# A nanobody meets the strand and helices of RelE

An arginine on the first helix of RelE offers a binder both a charged tip for hydrogen bonds and a long stem to lean against. Nearby lie a leucine-bearing strand and a second helix studded with alanines. Our target is this addiction module toxin from Hyphomicrobiales, and our binder is a 113-residue nanobody.

Target sequence: MPRLVLSRQAARFLEALPTKQARQIAEKIAALAENPDAPASEPLRGYAPMRRLKAGEFRIVFVVEQDVLEIRLIGKRNDDEIYKALARALRK

Starting nanobody: EVQLVESGGGVVQPGGSLRLSCVASRIISDGSVSAWYRQTPGNQRDWLATIVGEILKNYADSVKGRFTVSRDNAKNTVYLQMNSLRPEDTALYYCRDEINGYWGQGTLVTVSS

The two are predicted to dock like this:
Amino acid sequence: MPRLVLSRQAARFLEALPTKQARQIAEKIAALAENPDAPASEPLRGYAPMRRLKAGEFRIVFVVEQDVLEIRLIGKRNDDEIYKALARALRK
Amino acid sequence: EVQLVESGGGVVQPGGSLRLSCVASRIISDGSVSAWYRQTPGNQRDWLATIVGEILKNYADSVKGRFTVSRDNAKNTVYLQMNSLRPEDTALYYCRDEINGYWGQGTLVTVSS
Repeated sequence: MPRLVLSRQAARFLEALPTKQARQIAEKIAALAENPDAPASEPLRGYAPMRRLKAGEFRIVFVVEQDVLEIRLIGKRNDDEIYKALARALRK
Repeated sequence: EVQLVESGGGVVQPGGSLRLSCVASRIISDGSVSAWYRQTPGNQRDWLATIVGEILKNYADSVKGRFTVSRDNAKNTVYLQMNSLRPEDTALYYCRDEINGYWGQGTLVTVSS
């Protein structure tokens, strides 16, 4: 079972959601932690080794390395904000 | 700045239970990723459990099924319920604000006959 880490953006996004939607995303993250190679995810193009997981209308961007599951970003499926937030997160 | 204060440590016999508390100086709902770690003599701190909000909990394999993390937002407190304690659980236990990187001072748990 990898250690779960959330970015500040991901944590704040979950906190702002209504409970039902937050629980939907949490269930997907829990399943991902039990099987990080789950077939539902796909590579995030141009951002290896990051992957993307669909959770209803939401998308979860994550990376798995060295027994750590890091949730880098959570956003809506039809929103350029995912890529803008990712670009900001990749600056040191 | 967040200040974290752990409490609830003590001496218990093998098979016993303890509940640790971690009180934060700020409302934890906004920075709601908290974790428990422990440190044994001669070793680095080991991760035990993470809680995100009230709904997402994740455990190290060594404690899964015996330890339960929980949160009471009204009291600004994170708990670690430790059951079926073993001598190898003897350690200094820390809570951590995973978002901001702040540590508590630790609370000592001793499991001994």

Every structure and outcome here is a computed prediction that no experiment has verified. Numbering runs sequentially along each chain, without an antibody scheme.

At the start, the nanobody's CDR2 loop spans the strand and second helix, CDR3 meets RelE's Arg8, and framework residues reach RelE's N-terminus. Each mutant is built from the best design so far, the parent sequence, and compared with it. All changes are in the nanobody.

## CDR2 across the strand and second helix

With V52I, predicted affinity goes down. In the parent, Val52 rests against RelE's Leu6, but the mutant has no reliable modelled pose. Isoleucine adds just one carbon, which suggests a snug fit here.

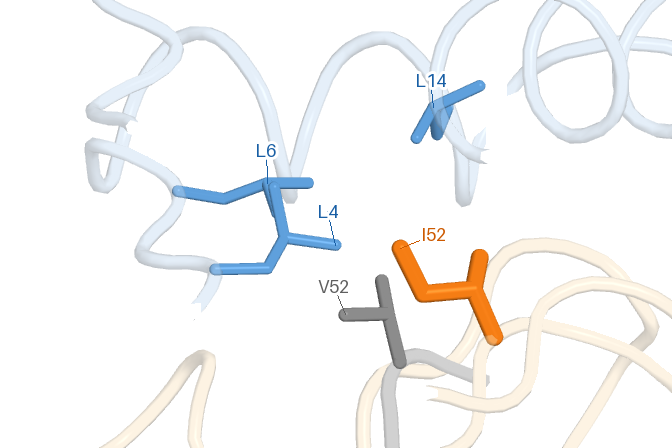
V52I near RelE's Leu4, Leu6 and Leu14, with the old side chain gray, the new one orange and target residues blue. These views use one predicted model apiece and draw its polar contacts as dashes; a bond that most other predictions lack is treated as absent in the text.

Judged against the parent sequence, I55F has a predicted hold that is neither firmer nor looser. Ile55 lies along RelE's Ala22, Arg23 and Ala26, whereas the phenylalanine keeps Arg23 and trades the alanines for Thr19. That looks like an even exchange, and the change is not kept.

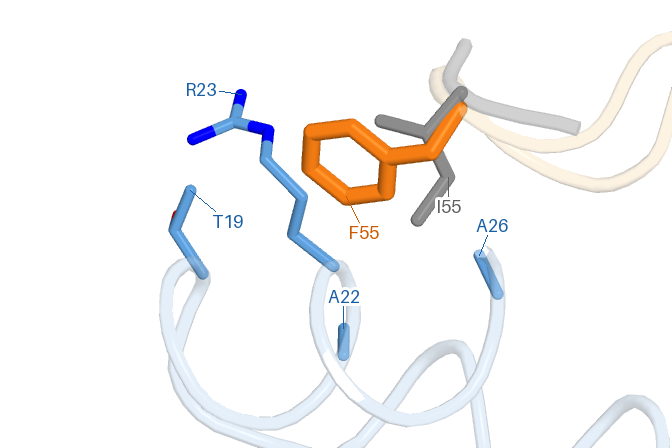
I55F beside RelE's Thr19, Ala22, Arg23 and Ala26.

Pairing I55F with K57L gives a worse prediction than the parent. Lys57 has no steady target contact to lose, yet the model cannot place this mutant with confidence. Since I55F alone is neutral, suspicion falls on K57L.

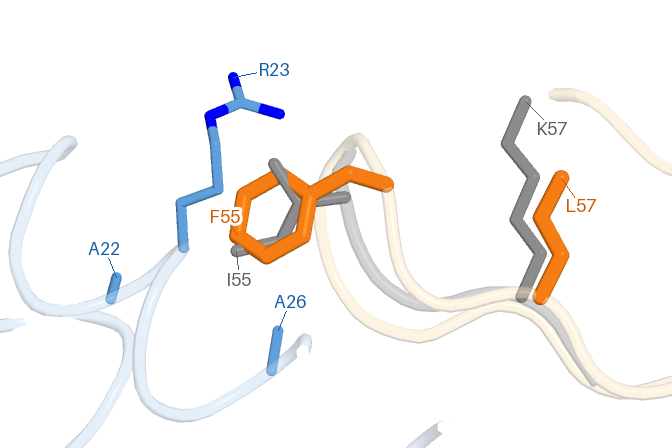
I55F and K57L, with RelE's Ala22, Arg23 and Ala26.

Predicted affinity drops with L56I. Leu56 nestles among RelE's Leu4, Ala26, Ile29 and Ala30, bridging strand and helix, and no dependable pose emerges with isoleucine. The two side chains are isomers, so shape probably matters in this hydrophobic patch.

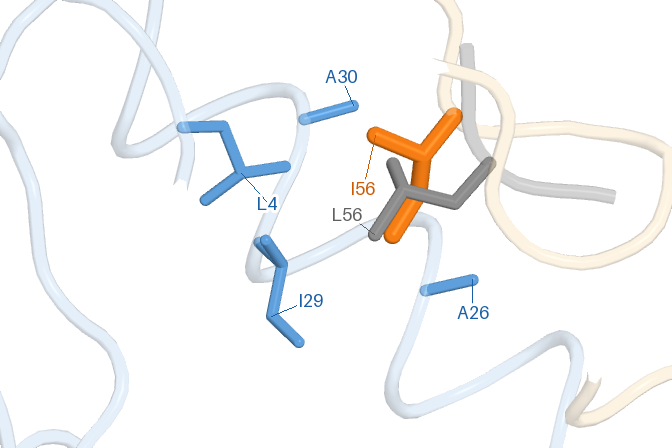
L56I among RelE's Leu4, Ala26, Ile29 and Ala30.

## CDR3, CDR1 and the first helix

N100S is expected to hold RelE more loosely than the parent does. Asn100 in CDR3 hydrogen-bonds to the target's Arg8. Serine is shorter and may not reach, though the mutant's pose is too uncertain to tell.

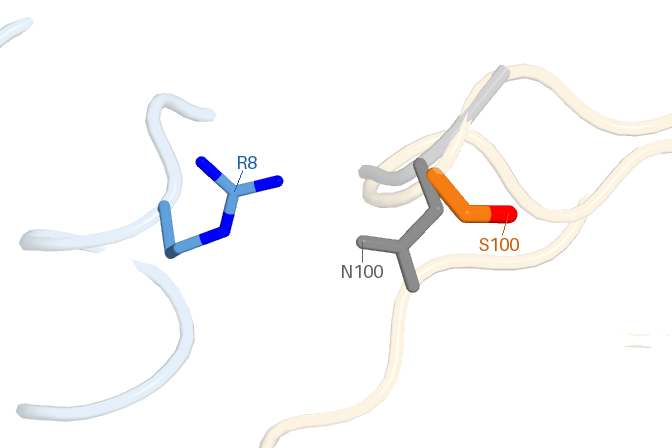
N100S near RelE's Arg8, with the mutant laid onto the parent's pose.

S32K and G53L together come out about equal to the parent in the prediction. Ser32 in CDR1 has no steady contact, and Gly53 in CDR2 only grazes RelE's Glu15. In the mutant, Lys32 hydrogen-bonds with the target's Glu15 and Leu17 backbone and lies against Glu15, Thr19 and Ala22, while Leu53 meets Ala22 and Arg23.

The pose also shifts. Among other rearrangements, the nanobody's Glu54 gains a salt bridge to RelE's Arg23, but Val52 leaves RelE's Leu6 and Asp61 loses its hydrogen bond to RelE's Met1. Gains and losses seem to cancel, and the parent stays.

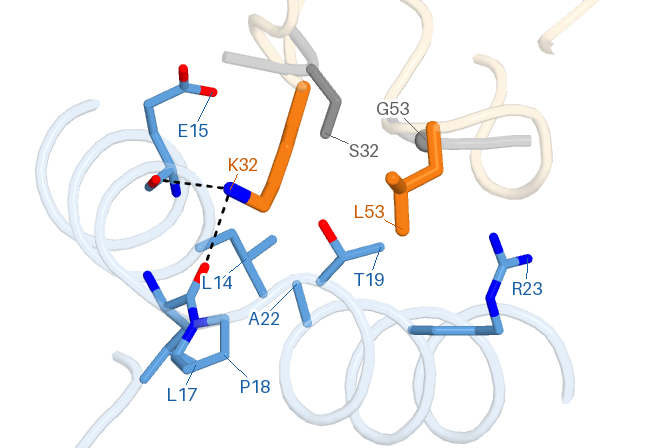
S32K and G53L near RelE's Glu15, Leu17, Thr19, Ala22 and Arg23, with the old binder laid onto the new pose.

## Along the CDR2 surface

Combining V52I with I55F lowers predicted affinity. The parent's contacts with RelE's Leu6 and second helix give way to an uncertain pose. This matches V52I alone, so the ring apparently does not compensate.

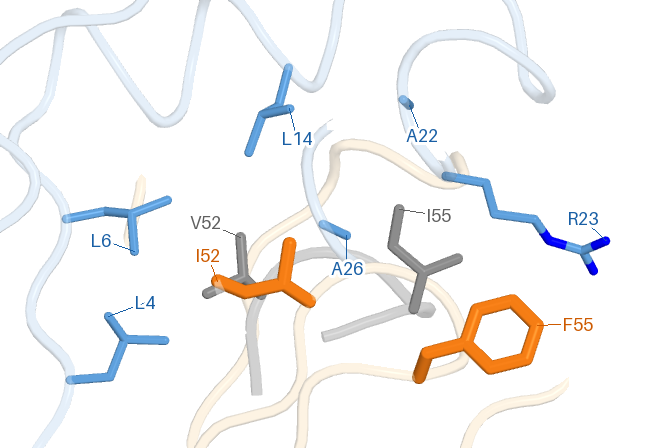
V52I and I55F, with RelE's Leu6, Ala22, Arg23 and Ala26.

With V52I and K57L, the modelled grip is looser than the parent's. No trustworthy pose shows whether the Leu6 contact survives. V52I is unfavorable alone, so this pair says little about position 57.

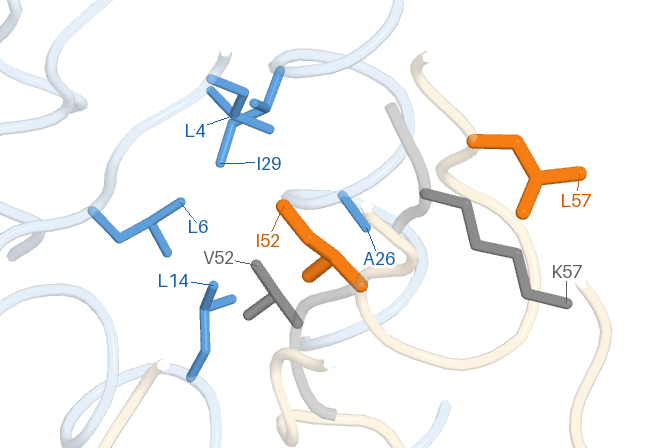
V52I and K57L, with RelE's Leu4, Leu6, Leu14, Ala26 and Ile29.

K57L by itself is predicted to be worse than the parent. Lys57 makes no lasting contact with RelE, so contacts do not explain why the mutant lacks a convincing pose. Perhaps the lysine helps CDR2 keep its shape.

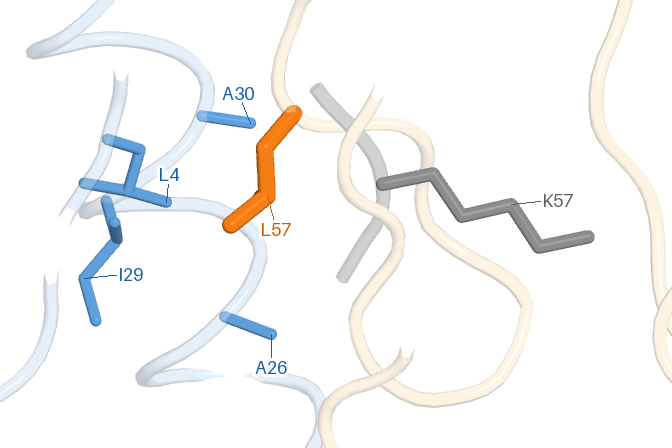
K57L near RelE's Leu4, Ala26, Ile29 and Ala30.

Computed affinity falls when I55H joins N100S. These changes put a more polar ring where Ile55 meets the second helix and shorten Arg8's partner, and the pose is unresolved. N100S already does poorly alone, leaving histidine's own effect unknown.

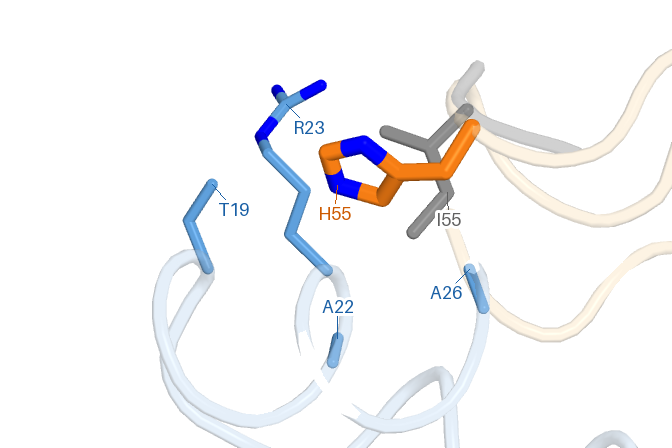
I55H near RelE's Thr19, Ala22, Arg23 and Ala26, with the mutant laid onto the parent's pose.

T50K loosens the predicted hold relative to the parent. Thr50 just brushes RelE's Leu4, and the lysine mutant finds no settled position. A long, charged side chain may be hard to fit against this hydrophobic stretch of strand.

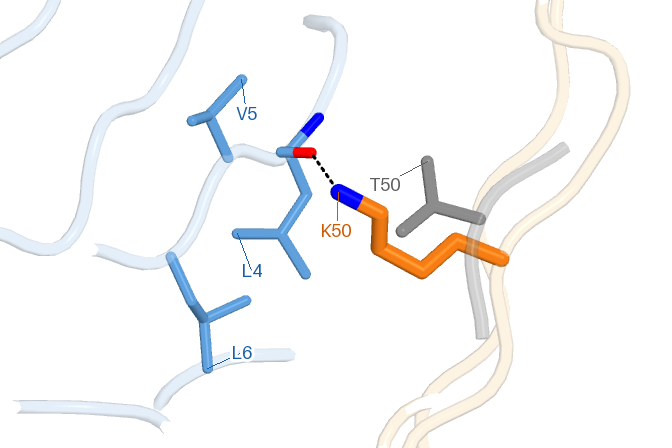
T50K beside RelE's Leu4, Val5 and Leu6.

V52L also fares worse than the parent in the model. Again, valine's contact with RelE's Leu6 gives way to an unreliable pose. Leucine and isoleucine branch differently but are both larger than valine, which points to limited room.

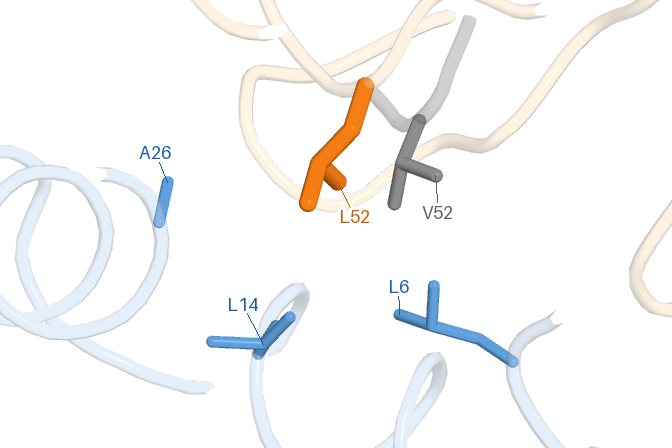
V52L near RelE's Leu6, Leu14 and Ala26.

## The loops around RelE's Glu15 and the helical face

With D30N and I55F, predicted affinity rises sharply. Asp30 in CDR1 has no steady contact, whereas Asn30 lightly touches RelE's Glu15 and Thr19. Phe55 covers Thr19, Ala22 and Arg23, where isoleucine covered Ala22, Arg23 and Ala26. Elsewhere, the nanobody's Ser29 meets Glu15, Val33 meets Leu6, and Asn58 gains a hydrogen bond to the backbone of RelE's Pro2.

Removing a negative charge near Glu15 may let CDR1 settle closer. I55F alone is neutral, but D30N is never tested alone, so the gain may need both. This mutant becomes the parent sequence.

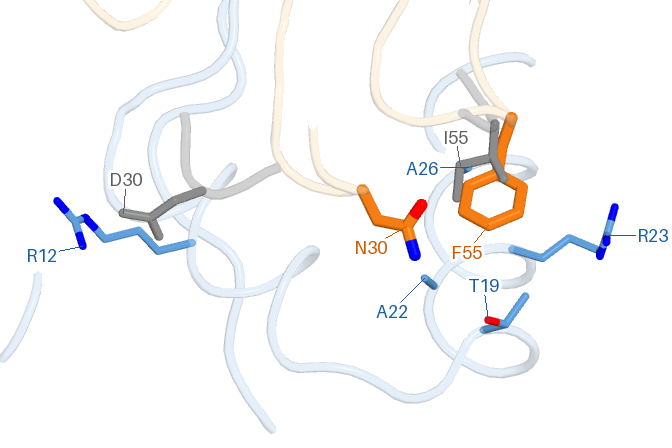
D30N and I55F, with RelE's Arg12, Thr19, Ala22, Arg23 and Ala26.

Against this new parent, N30Q with I99K has a weaker predicted hold. Gln30 goes beyond asparagine's light touch, leaning on RelE's Glu15 and hydrogen-bonding to Thr19 and the backbone of Leu14 and Leu17. In CDR3, Lys99 keeps Ala11 and forms a salt bridge with Glu15, but loses Ile99's packing and backbone hydrogen bond with Arg8. That loss may outweigh the new polar contacts, although neither change is isolated.

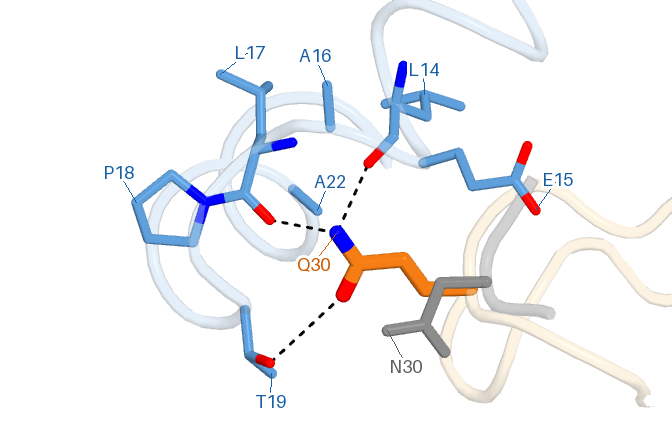
N30Q near RelE's Leu14, Glu15, Leu17 and Thr19.

G53L is predicted to bind better than the parent. Gly53 has no steady contact here, and leucine reaches just far enough to skim RelE's Leu14 and Ala22. The nanobody's Ser32 gains a backbone hydrogen bond to Glu15 and Leu56 regains Ala26, while Phe55 lets go of Thr19.

With such light direct contact, leucine may act by steadying the loop. Its earlier, neutral showing came with S32K and a different parent, so context seems to count. G53L is carried forward.

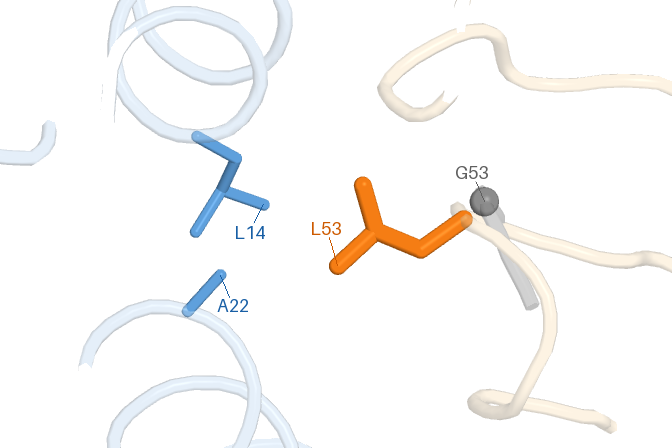
G53L beside RelE's Leu14 and Ala22.

Predicted affinity falls steeply with S32F and L56F. In the parent, Ser32's backbone bonds to RelE's Glu15 and Leu56 fills the patch between strand and helix, but the mutant has no credible pose. Either bulky ring could crowd the interface, and their effects cannot be separated.

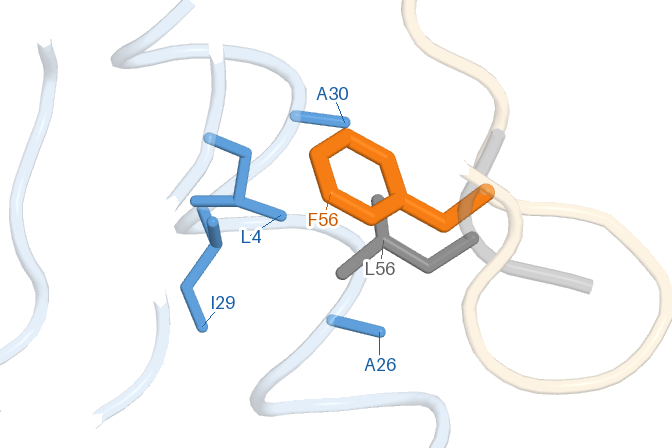
L56F among RelE's Leu4, Ala26, Ile29 and Ala30.

## What RelE asks of a binder

The best design carries D30N, G53L and I55F. It is predicted to bind far better than the starting nanobody, with a moderately confident interface.

Final nanobody: EVQLVESGGGVVQPGGSLRLSCVASRIISNGSVSAWYRQTPGNQRDWLATIVLEFLKNYADSVKGRFTVSRDNAKNTVYLQMNSLRPEDTALYYCRDEINGYWGQGTLVTVSS

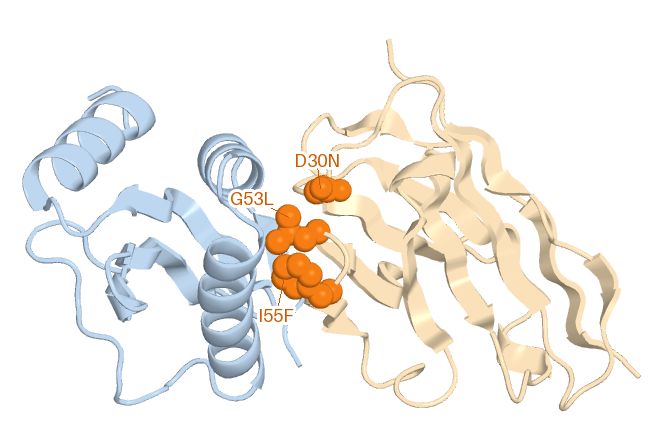
The final complex, with RelE pale blue, the nanobody pale orange and side chains that differ from the start as orange spheres.

The predictions favor a closely fitted hydrophobic center: Val52, joined by Val33, against RelE's Leu6, and Leu56 among its Leu4, Ala26, Ile29 and Ala30. Along the second helix they favor Phe55 over Ala22, Arg23 and Ala26, in company with a neutral Asn30 and with leucine at 53.

Around that center, the modelled interface keeps Ile99 and Asn100 on RelE's Arg8, Ser32's backbone on Glu15, and Asn58's amide on the backbone of Pro2 and Leu4. From the framework, Trp47 leans on RelE's Arg3 and Lys64 pairs with Glu34.

The predictions discourage enlarging Val52, reshaping Leu56, shortening Asn100, placing lysine at 50 or leucine at 57, and adding rings at both 32 and 56. They also suggest that extra polar contacts are a poor trade for the hold on Arg8.